Biochemist: The target is an ester cyclase from the Terrabacteria group: MATDYAAIFQRAIDEAFSRGDLKAVDTYFMPNFIEHEPGPGQGKGREGVKIIITAIRTAFPDLRVTVRDSGVSGDKLWARVEFSGTNTGEMMGKPPTGKRATFEALDCVRFEGDKLAEHWGAIDMFGLLIQLGHIPAPAPPVPIQ

The starting design is a 65-residue minibinder: SAEEIYEKIMKKVDEFQEKKESGNPISYSEFFDVLDLLTELSEEGNTELFNEAYKALRKFFIGFI

A model of the two together, with the target as the first chain:
Amino acid sequence: MATDYAAIFQRAIDEAFSRGDLKAVDTYFMPNFIEHEPGPGQGKGREGVKIIITAIRTAFPDLRVTVRDSGVSGDKLWARVEFSGTNTGEMMGKPPTGKRATFEALDCVRFEGDKLAEHWGAIDMFGLLIQLGHIPAPAPPVPIQ
Amino acid sequence: SAEEIYEKIMKKVDEFQEKKESGNPISYSEFFDVLDLLTELSEEGNTELFNEAYKALRKFFIGFI
């Protein structure tokens, strides 16, 4: 009887991100969706989600998004999500690198009814940029003997 | 010098913090300009300053759903 947030989140990820069906954003997201960690160039609201999906799928046309783990607490779902693909398209104005990347996000989503209403999250963007060769990896700290 | 590049990066960090507090997005141009500085810093060989600049910058670039 309780709303299955994990199933809804899984369907939203599969349809909108992995398959690129932007109508799924209208199906699963509240019109006034709130993003607390907007990406560069992301617009506001539910339309901003479509912009980010389009940008990611342009950069990674073979994008696959996998929910690796999730848990529910109150009206919130917490998830560990993995993105993978090959950078064969333009990303943020840069030409494709041809390199494969795998990177994770940690997401928290508040639901209103059966729709995604609000998101907090973090993605390892610098890890992605390192894999694509856009920046060097940080050196490990020198050990203290 | 590594110190001069580091100071340029930290000035950008201050600007990004102001943008975050005002709700203004960081543009792709600003993003890649600061990455160029980070790469220049890495070439100077000062691991400590590079790691500090890297740490300070990465918090502004966490924004996918």
């Amino acid at each position: 009887m309780a709303t299955d947030y994990a199933a809804i989140f899984q369907r939203a990820i599969d349809e909108a991100f992995s398959r690129g069906d932007l109508k799924a954003v209208d199906t699963y997201f509240m019109p006034n969706f709130i993003e607390h960690e907007p990406g560069p160039g992301q617009g506001k609201g539910r339309e901003g989600v479509k912009i980010i999906i389009t940008a990611i799928r342009t950069a990674f046309p073979d994008l696959r998004v996998t929910v690796r783990d999730s848990g529910v607490s109150g009206d919130k779902l917490w998830a560990r999500v993995e993105f993978s693909g090959t950078n064969t398209g333009e990303m943020m104005g840069k030409p494709p690198t041809g390199k494969r990347a795998t990177f994770e996000a940690l997401d928290c989503v508040r639901f209103e009814g059966d729709k995604l209403a609000e998101h907090w999250g973090a993605i390892d963007m610098f890890g992605l940029l390192i894999q694509l060769g856009h920046i060097p990896a940080p050196a490990p700290p020198v050990p203290i003997q | 010098s590594a110190e001069e590049i580091y100071e340029k990066i930290m000035k950008k960090v201050d600007e990004f913090q102001e943008k975050k507090e005002s709700g203004n997005p960081i543009s792709y141009s600003e993003f890649f300009d600061v990455l160029d500085l980070l790469t220049e810093l890495s070439e100077e060989g000062n691991t400590e300053l590079f790691n500090e600049a890297y740490k300070a910058l990465r918090k502004f670039f966490i924004g996918f759903i």

Where does it sit?

Structural biologist: Its second and third helices cover a largely hydrophobic target surface around M92, F126, L129 and I135, while its tail reaches target A122 and I123. All structures and binding outcomes here are computed, not measured.

Biochemist: What about the binder mutations F31L and L38H?

Structural biologist: In helix 2, F31 rests on target M92 and L129, while L38 grazes F126. The variant is predicted to bind more weakly. No reliable pose emerges, so contacts cannot explain why.

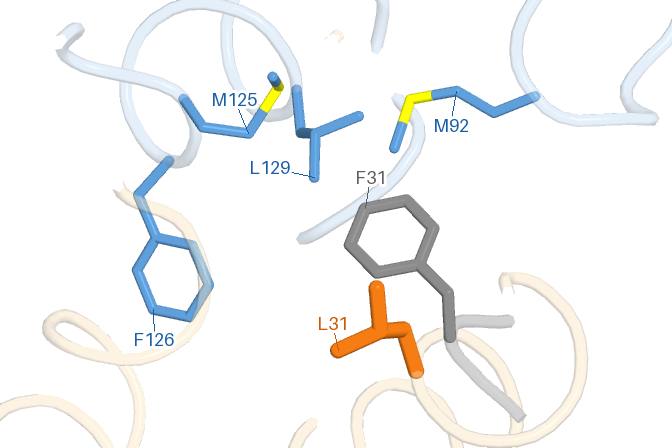
F31L near target M92 and L129, with the old side chain gray, the new one orange and target residues blue. The close-ups each come from a single predicted structure, whose polar contacts are dashed; the text follows the consensus of the predictions, so the two can differ.

Biochemist: And L57R with F64Y?

Structural biologist: L57, in helix 3, touches target F126; the tail's F64 meets target I52, I56 and I123. Predicted binding hardly changes, so the starting design stays. R57 still reaches F126, perhaps through its hydrocarbon stem, while Y64 moves to target G39 and P40.

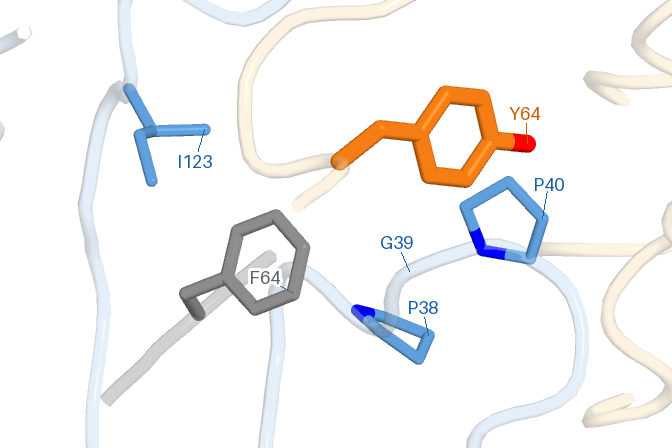
F64Y near target G39 and P40, with the old binder overlaid on the new pose.

Biochemist: What happens with F31A, F61L, I62R and G63N together?

Structural biologist: F31 lies against target M92 and L129. In the tail, F61 contacts target M125 and F126, I62 meets A122, and G63 skims target E37 to G39 and I123. This is a predicted loss, without a dependable pose. Removing two aromatic rings may cost packing, but no mutation is isolated.

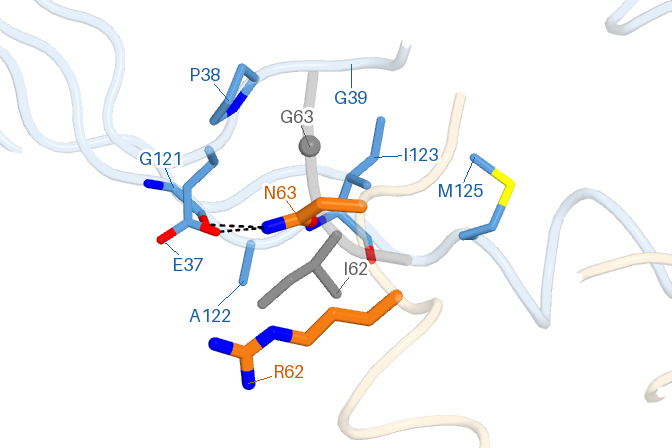
G63N and I62R near target E37, A122 and I123.

Biochemist: How about T47D with I62R?

Structural biologist: T47, in helix 3, brushes target A139, and I62 sits against A122. The pair brings a large predicted gain and becomes the best design so far. D47 settles onto target A139. R62 keeps its A122 contact, adding a salt bridge to target E37 and a backbone-to-backbone hydrogen bond with I123. These plausibly anchor the tail, although either mutation could contribute.

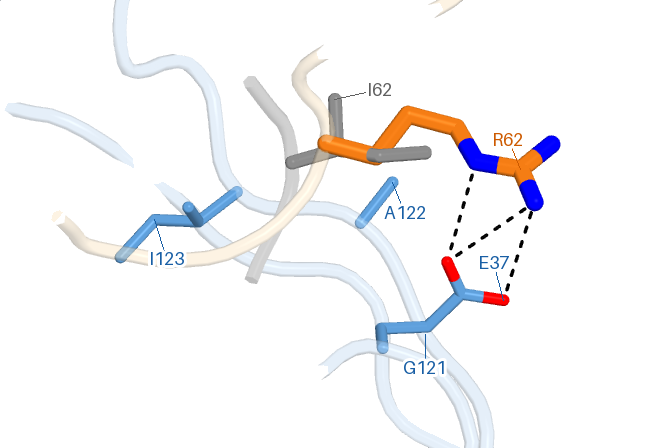
I62R beside target E37, A122 and I123.

Biochemist: From there, what does Y28V do?

Structural biologist: Y28, in helix 2, leans on target P40 and M92. Valine gives a predicted loss. It touches both, but binder F32 loses a contact with target H134. A short, branched side chain probably fills this space less well.

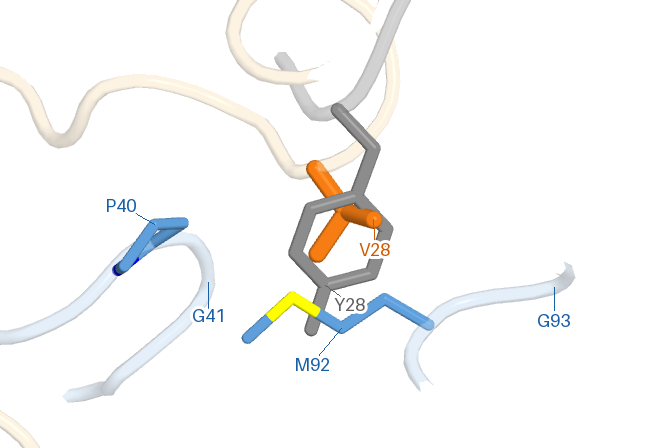
Y28V beside target P40 and M92.

Biochemist: And L57Q?

Structural biologist: L57's partner is target F126. The variant is predicted to bind far more weakly and has no trustworthy pose. Since arginine is tolerated alongside F64Y, the problem may be that glutamine offers the ring less hydrocarbon than either leucine or arginine.

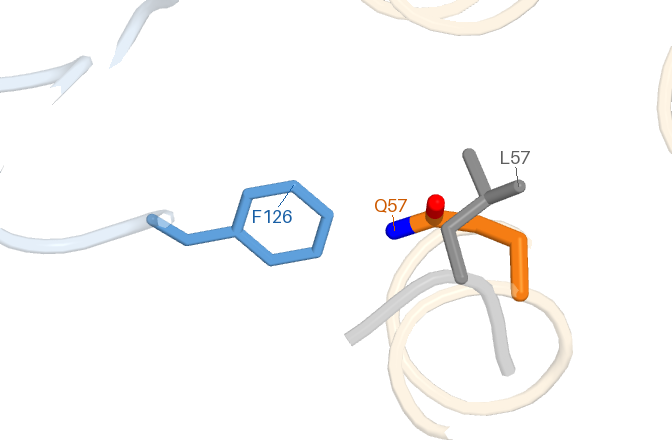
L57Q beside target F126.

Biochemist: What about Y28M?

Structural biologist: The tyrosine spans target P40 and M92, and predicted binding weakens with methionine. M28 keeps only P40. Binder F31 gains target M125, but F32 loses H134 and F64 loses I123. As with valine, the missing broad ring may matter.

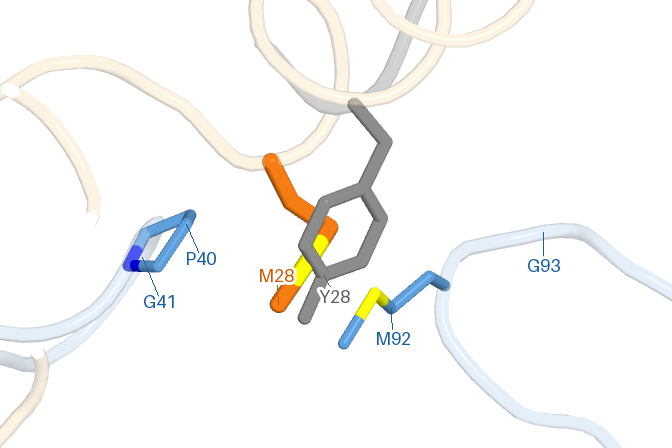
Y28M near target P40 and M92.

Biochemist: And Y28L combined with G63M?

Structural biologist: Y28 contacts target P40 and M92, while G63 only skirts target E37, I123 and M125. The predicted loss is large. L28 retains just M92, and M63 presses against target E37 and H119. Methionine might crowd binder R62's salt bridge or restrict the tail, compounding the removal of the ring.

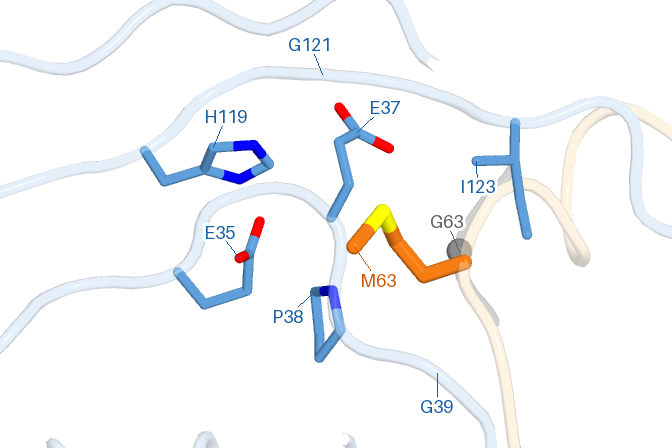
G63M near target E37 and H119.

Biochemist: How does F32W fare?

Structural biologist: F32, in helix 2, meets target M92, K94 and H134. This variant is predicted to bind more tightly and is carried forward. W32 keeps those partners, reaches target L129 and hydrogen-bonds to M92's backbone. The indole's larger surface and NH donor probably explain the gain.

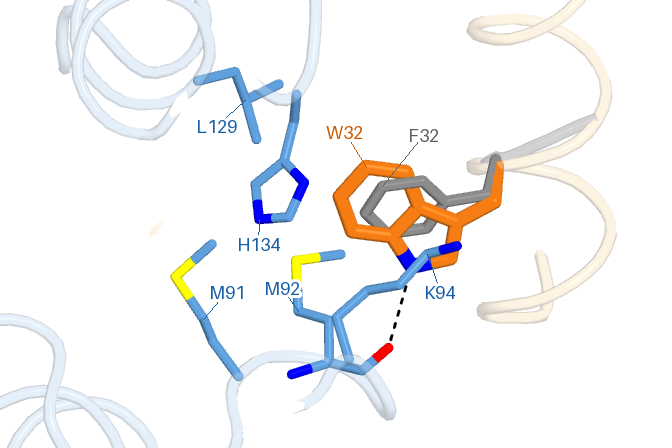
F32W among target M92, K94, L129 and H134.

Biochemist: What does R58K change?

Structural biologist: R58, in helix 3, lies along target F126. The prediction is essentially level, so arginine stays. K58 keeps that contact and forms a salt bridge with target D124, which brings no evident advantage.

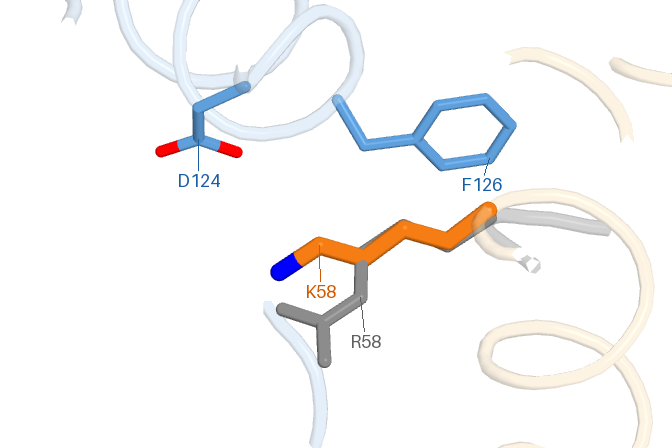
R58K beside target D124 and F126.

Biochemist: What about P25E, F50Y, K59R and I65M?

Structural biologist: Loop residue P25 and helix 3's K59 lack steady target contacts. F50 rests on target P136 and P138, and terminal I65 grazes target I52. A predicted gain makes this the best design so far. E25 meets target P40 and hydrogen-bonds to the backbone of target G41. Y50 keeps both prolines and hydrogen-bonds to P136's backbone. M65 reaches target M92, while R59 stays unengaged. The added contacts may secure the interface's edges, but their contributions cannot be separated.

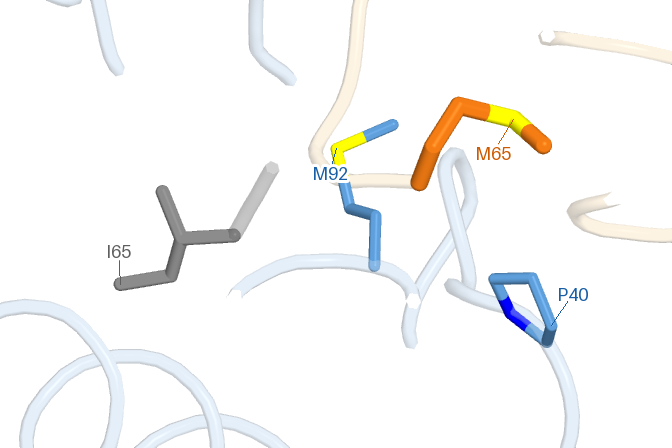
I65M near target P40 and M92, with the old binder overlaid on the new pose.

Biochemist: And L35M, Y50I, R58L and F61L?

Structural biologist: L35, in helix 2, contacts target F126 and I135, and Y50 engages P136 and P138. R58 and F61 touch F126, with R58 now also paired with target D124. Predicted binding falls sharply. I50 leaves the prolines and merely brushes target A139, and L58 keeps F126 without the salt bridge. M35 retains its partners, while L61 adds target M125. The losses at 50 and 58 are plausible causes, though neither is isolated.

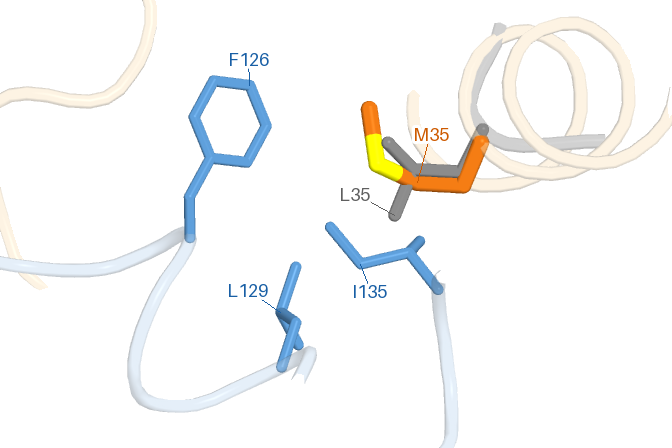
L35M near target F126, L129 and I135.

Biochemist: What happens with Y54F?

Structural biologist: Y54, in helix 3, nestles among target F126, I130, I135 and P138. There is little predicted difference, and tyrosine is retained. F54 has the same partners, suggesting that the ring matters more than the hydroxyl.

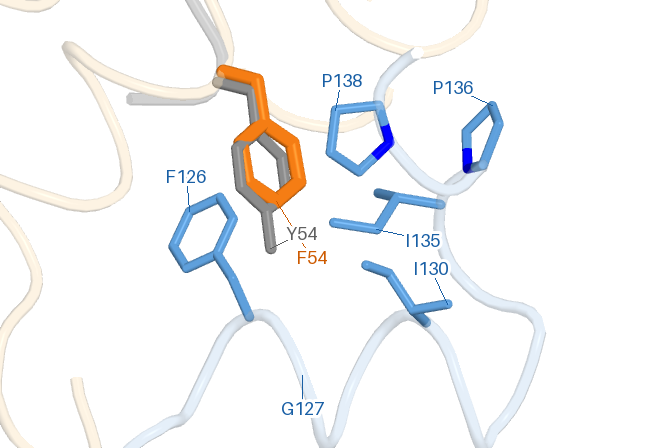
Y54F among target F126, I130, I135 and P138.

Biochemist: And R58K in this background?

Structural biologist: Here R58 both touches target F126 and pairs with D124. Predicted binding holds steady, so arginine remains. Lysine preserves both interactions, presumably because it too carries a positive charge on a long stem.

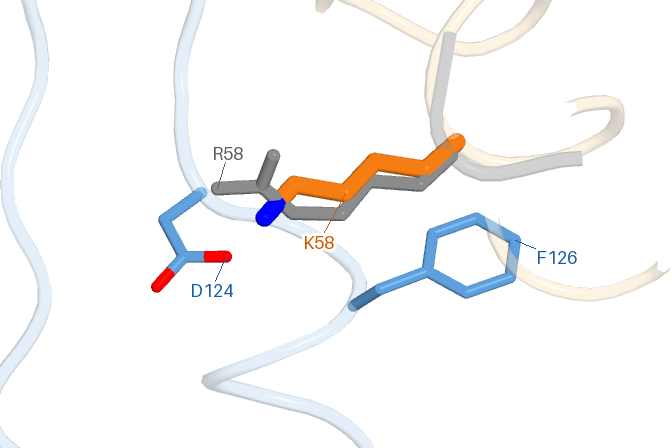
R58K with target D124 and F126.

Biochemist: How about W32F, L35A, Y54W and R58Y?

Structural biologist: W32 hydrogen-bonds to target M92, L35 and Y54 share F126 and I135, and R58 pairs with D124. The result is a large predicted loss. F32 keeps the packing without the hydrogen bond, A35 scarcely reaches the target, and Y58 lacks the salt bridge. W54 gains a hydrogen bond to target P136's backbone but leaves I130 and I135. Several losses probably add up.

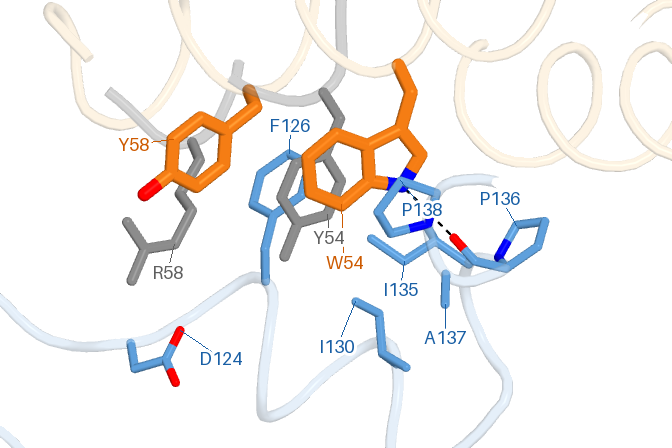
Y54W and R58Y near target D124, F126, P136 and P138.

Biochemist: And L35N?

Structural biologist: L35 bridges target F126 and I135. With asparagine, much weaker binding is predicted. N35 keeps only I135, binder L38 switches from I135 to F126, and binder F64 leaves target F103 and I123. A short polar amide likely suits this oily patch poorly.

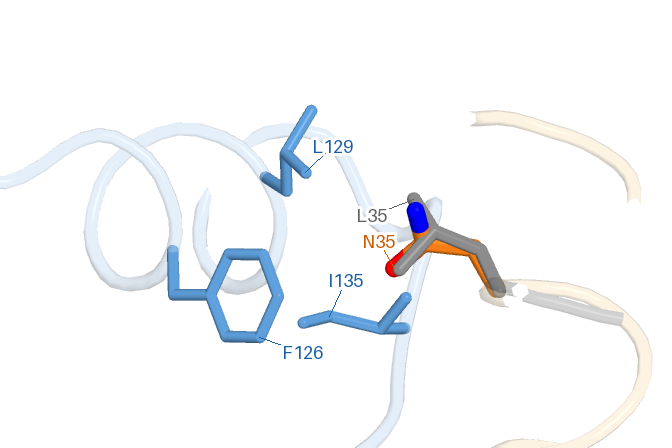
L35N near target F126, L129 and I135.

Biochemist: Which design is best overall?

Structural biologist: The one carrying P25E, F32W, T47D, F50Y, K59R, I62R and I65M, predicted to bind far more tightly than the start: SAEEIYEKIMKKVDEFQEKKESGNEISYSEFWDVLDLLTELSEEGNDELYNEAYKALRRFFRGFM

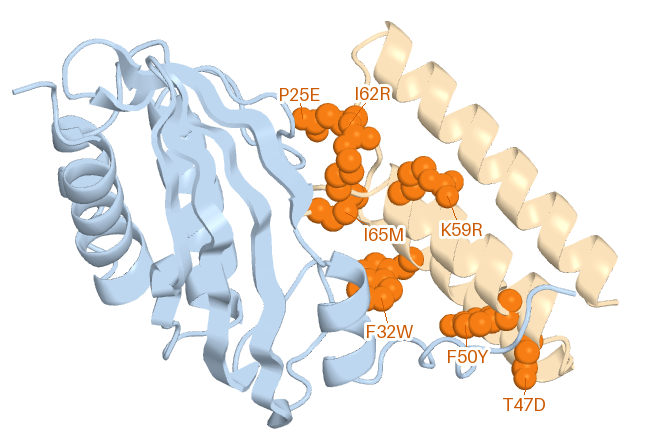
The final complex, with the target pale blue, the binder pale orange and side chains that differ from the start as orange spheres.

Biochemist: What does this target want from a binder?

Structural biologist: The predictions favor a hydrophobic center over target F126 and I135: leucine at binder positions 35 and 57, and tyrosine or phenylalanine at 54. Around target M92, they favor binder Y28 and W32. Binder F31 and F61 also pack at the interface, though their replacements appear only in combinations. Position 58 accepts arginine or lysine beside target D124.

At the edges, favored combinations place binder R62 against target E37, and let binder E25 and Y50 hydrogen-bond to the target's backbone. The predictions argue against polar amides at 35 or 57, aliphatic replacements at 28 and, less certainly, larger residues in place of binder G63.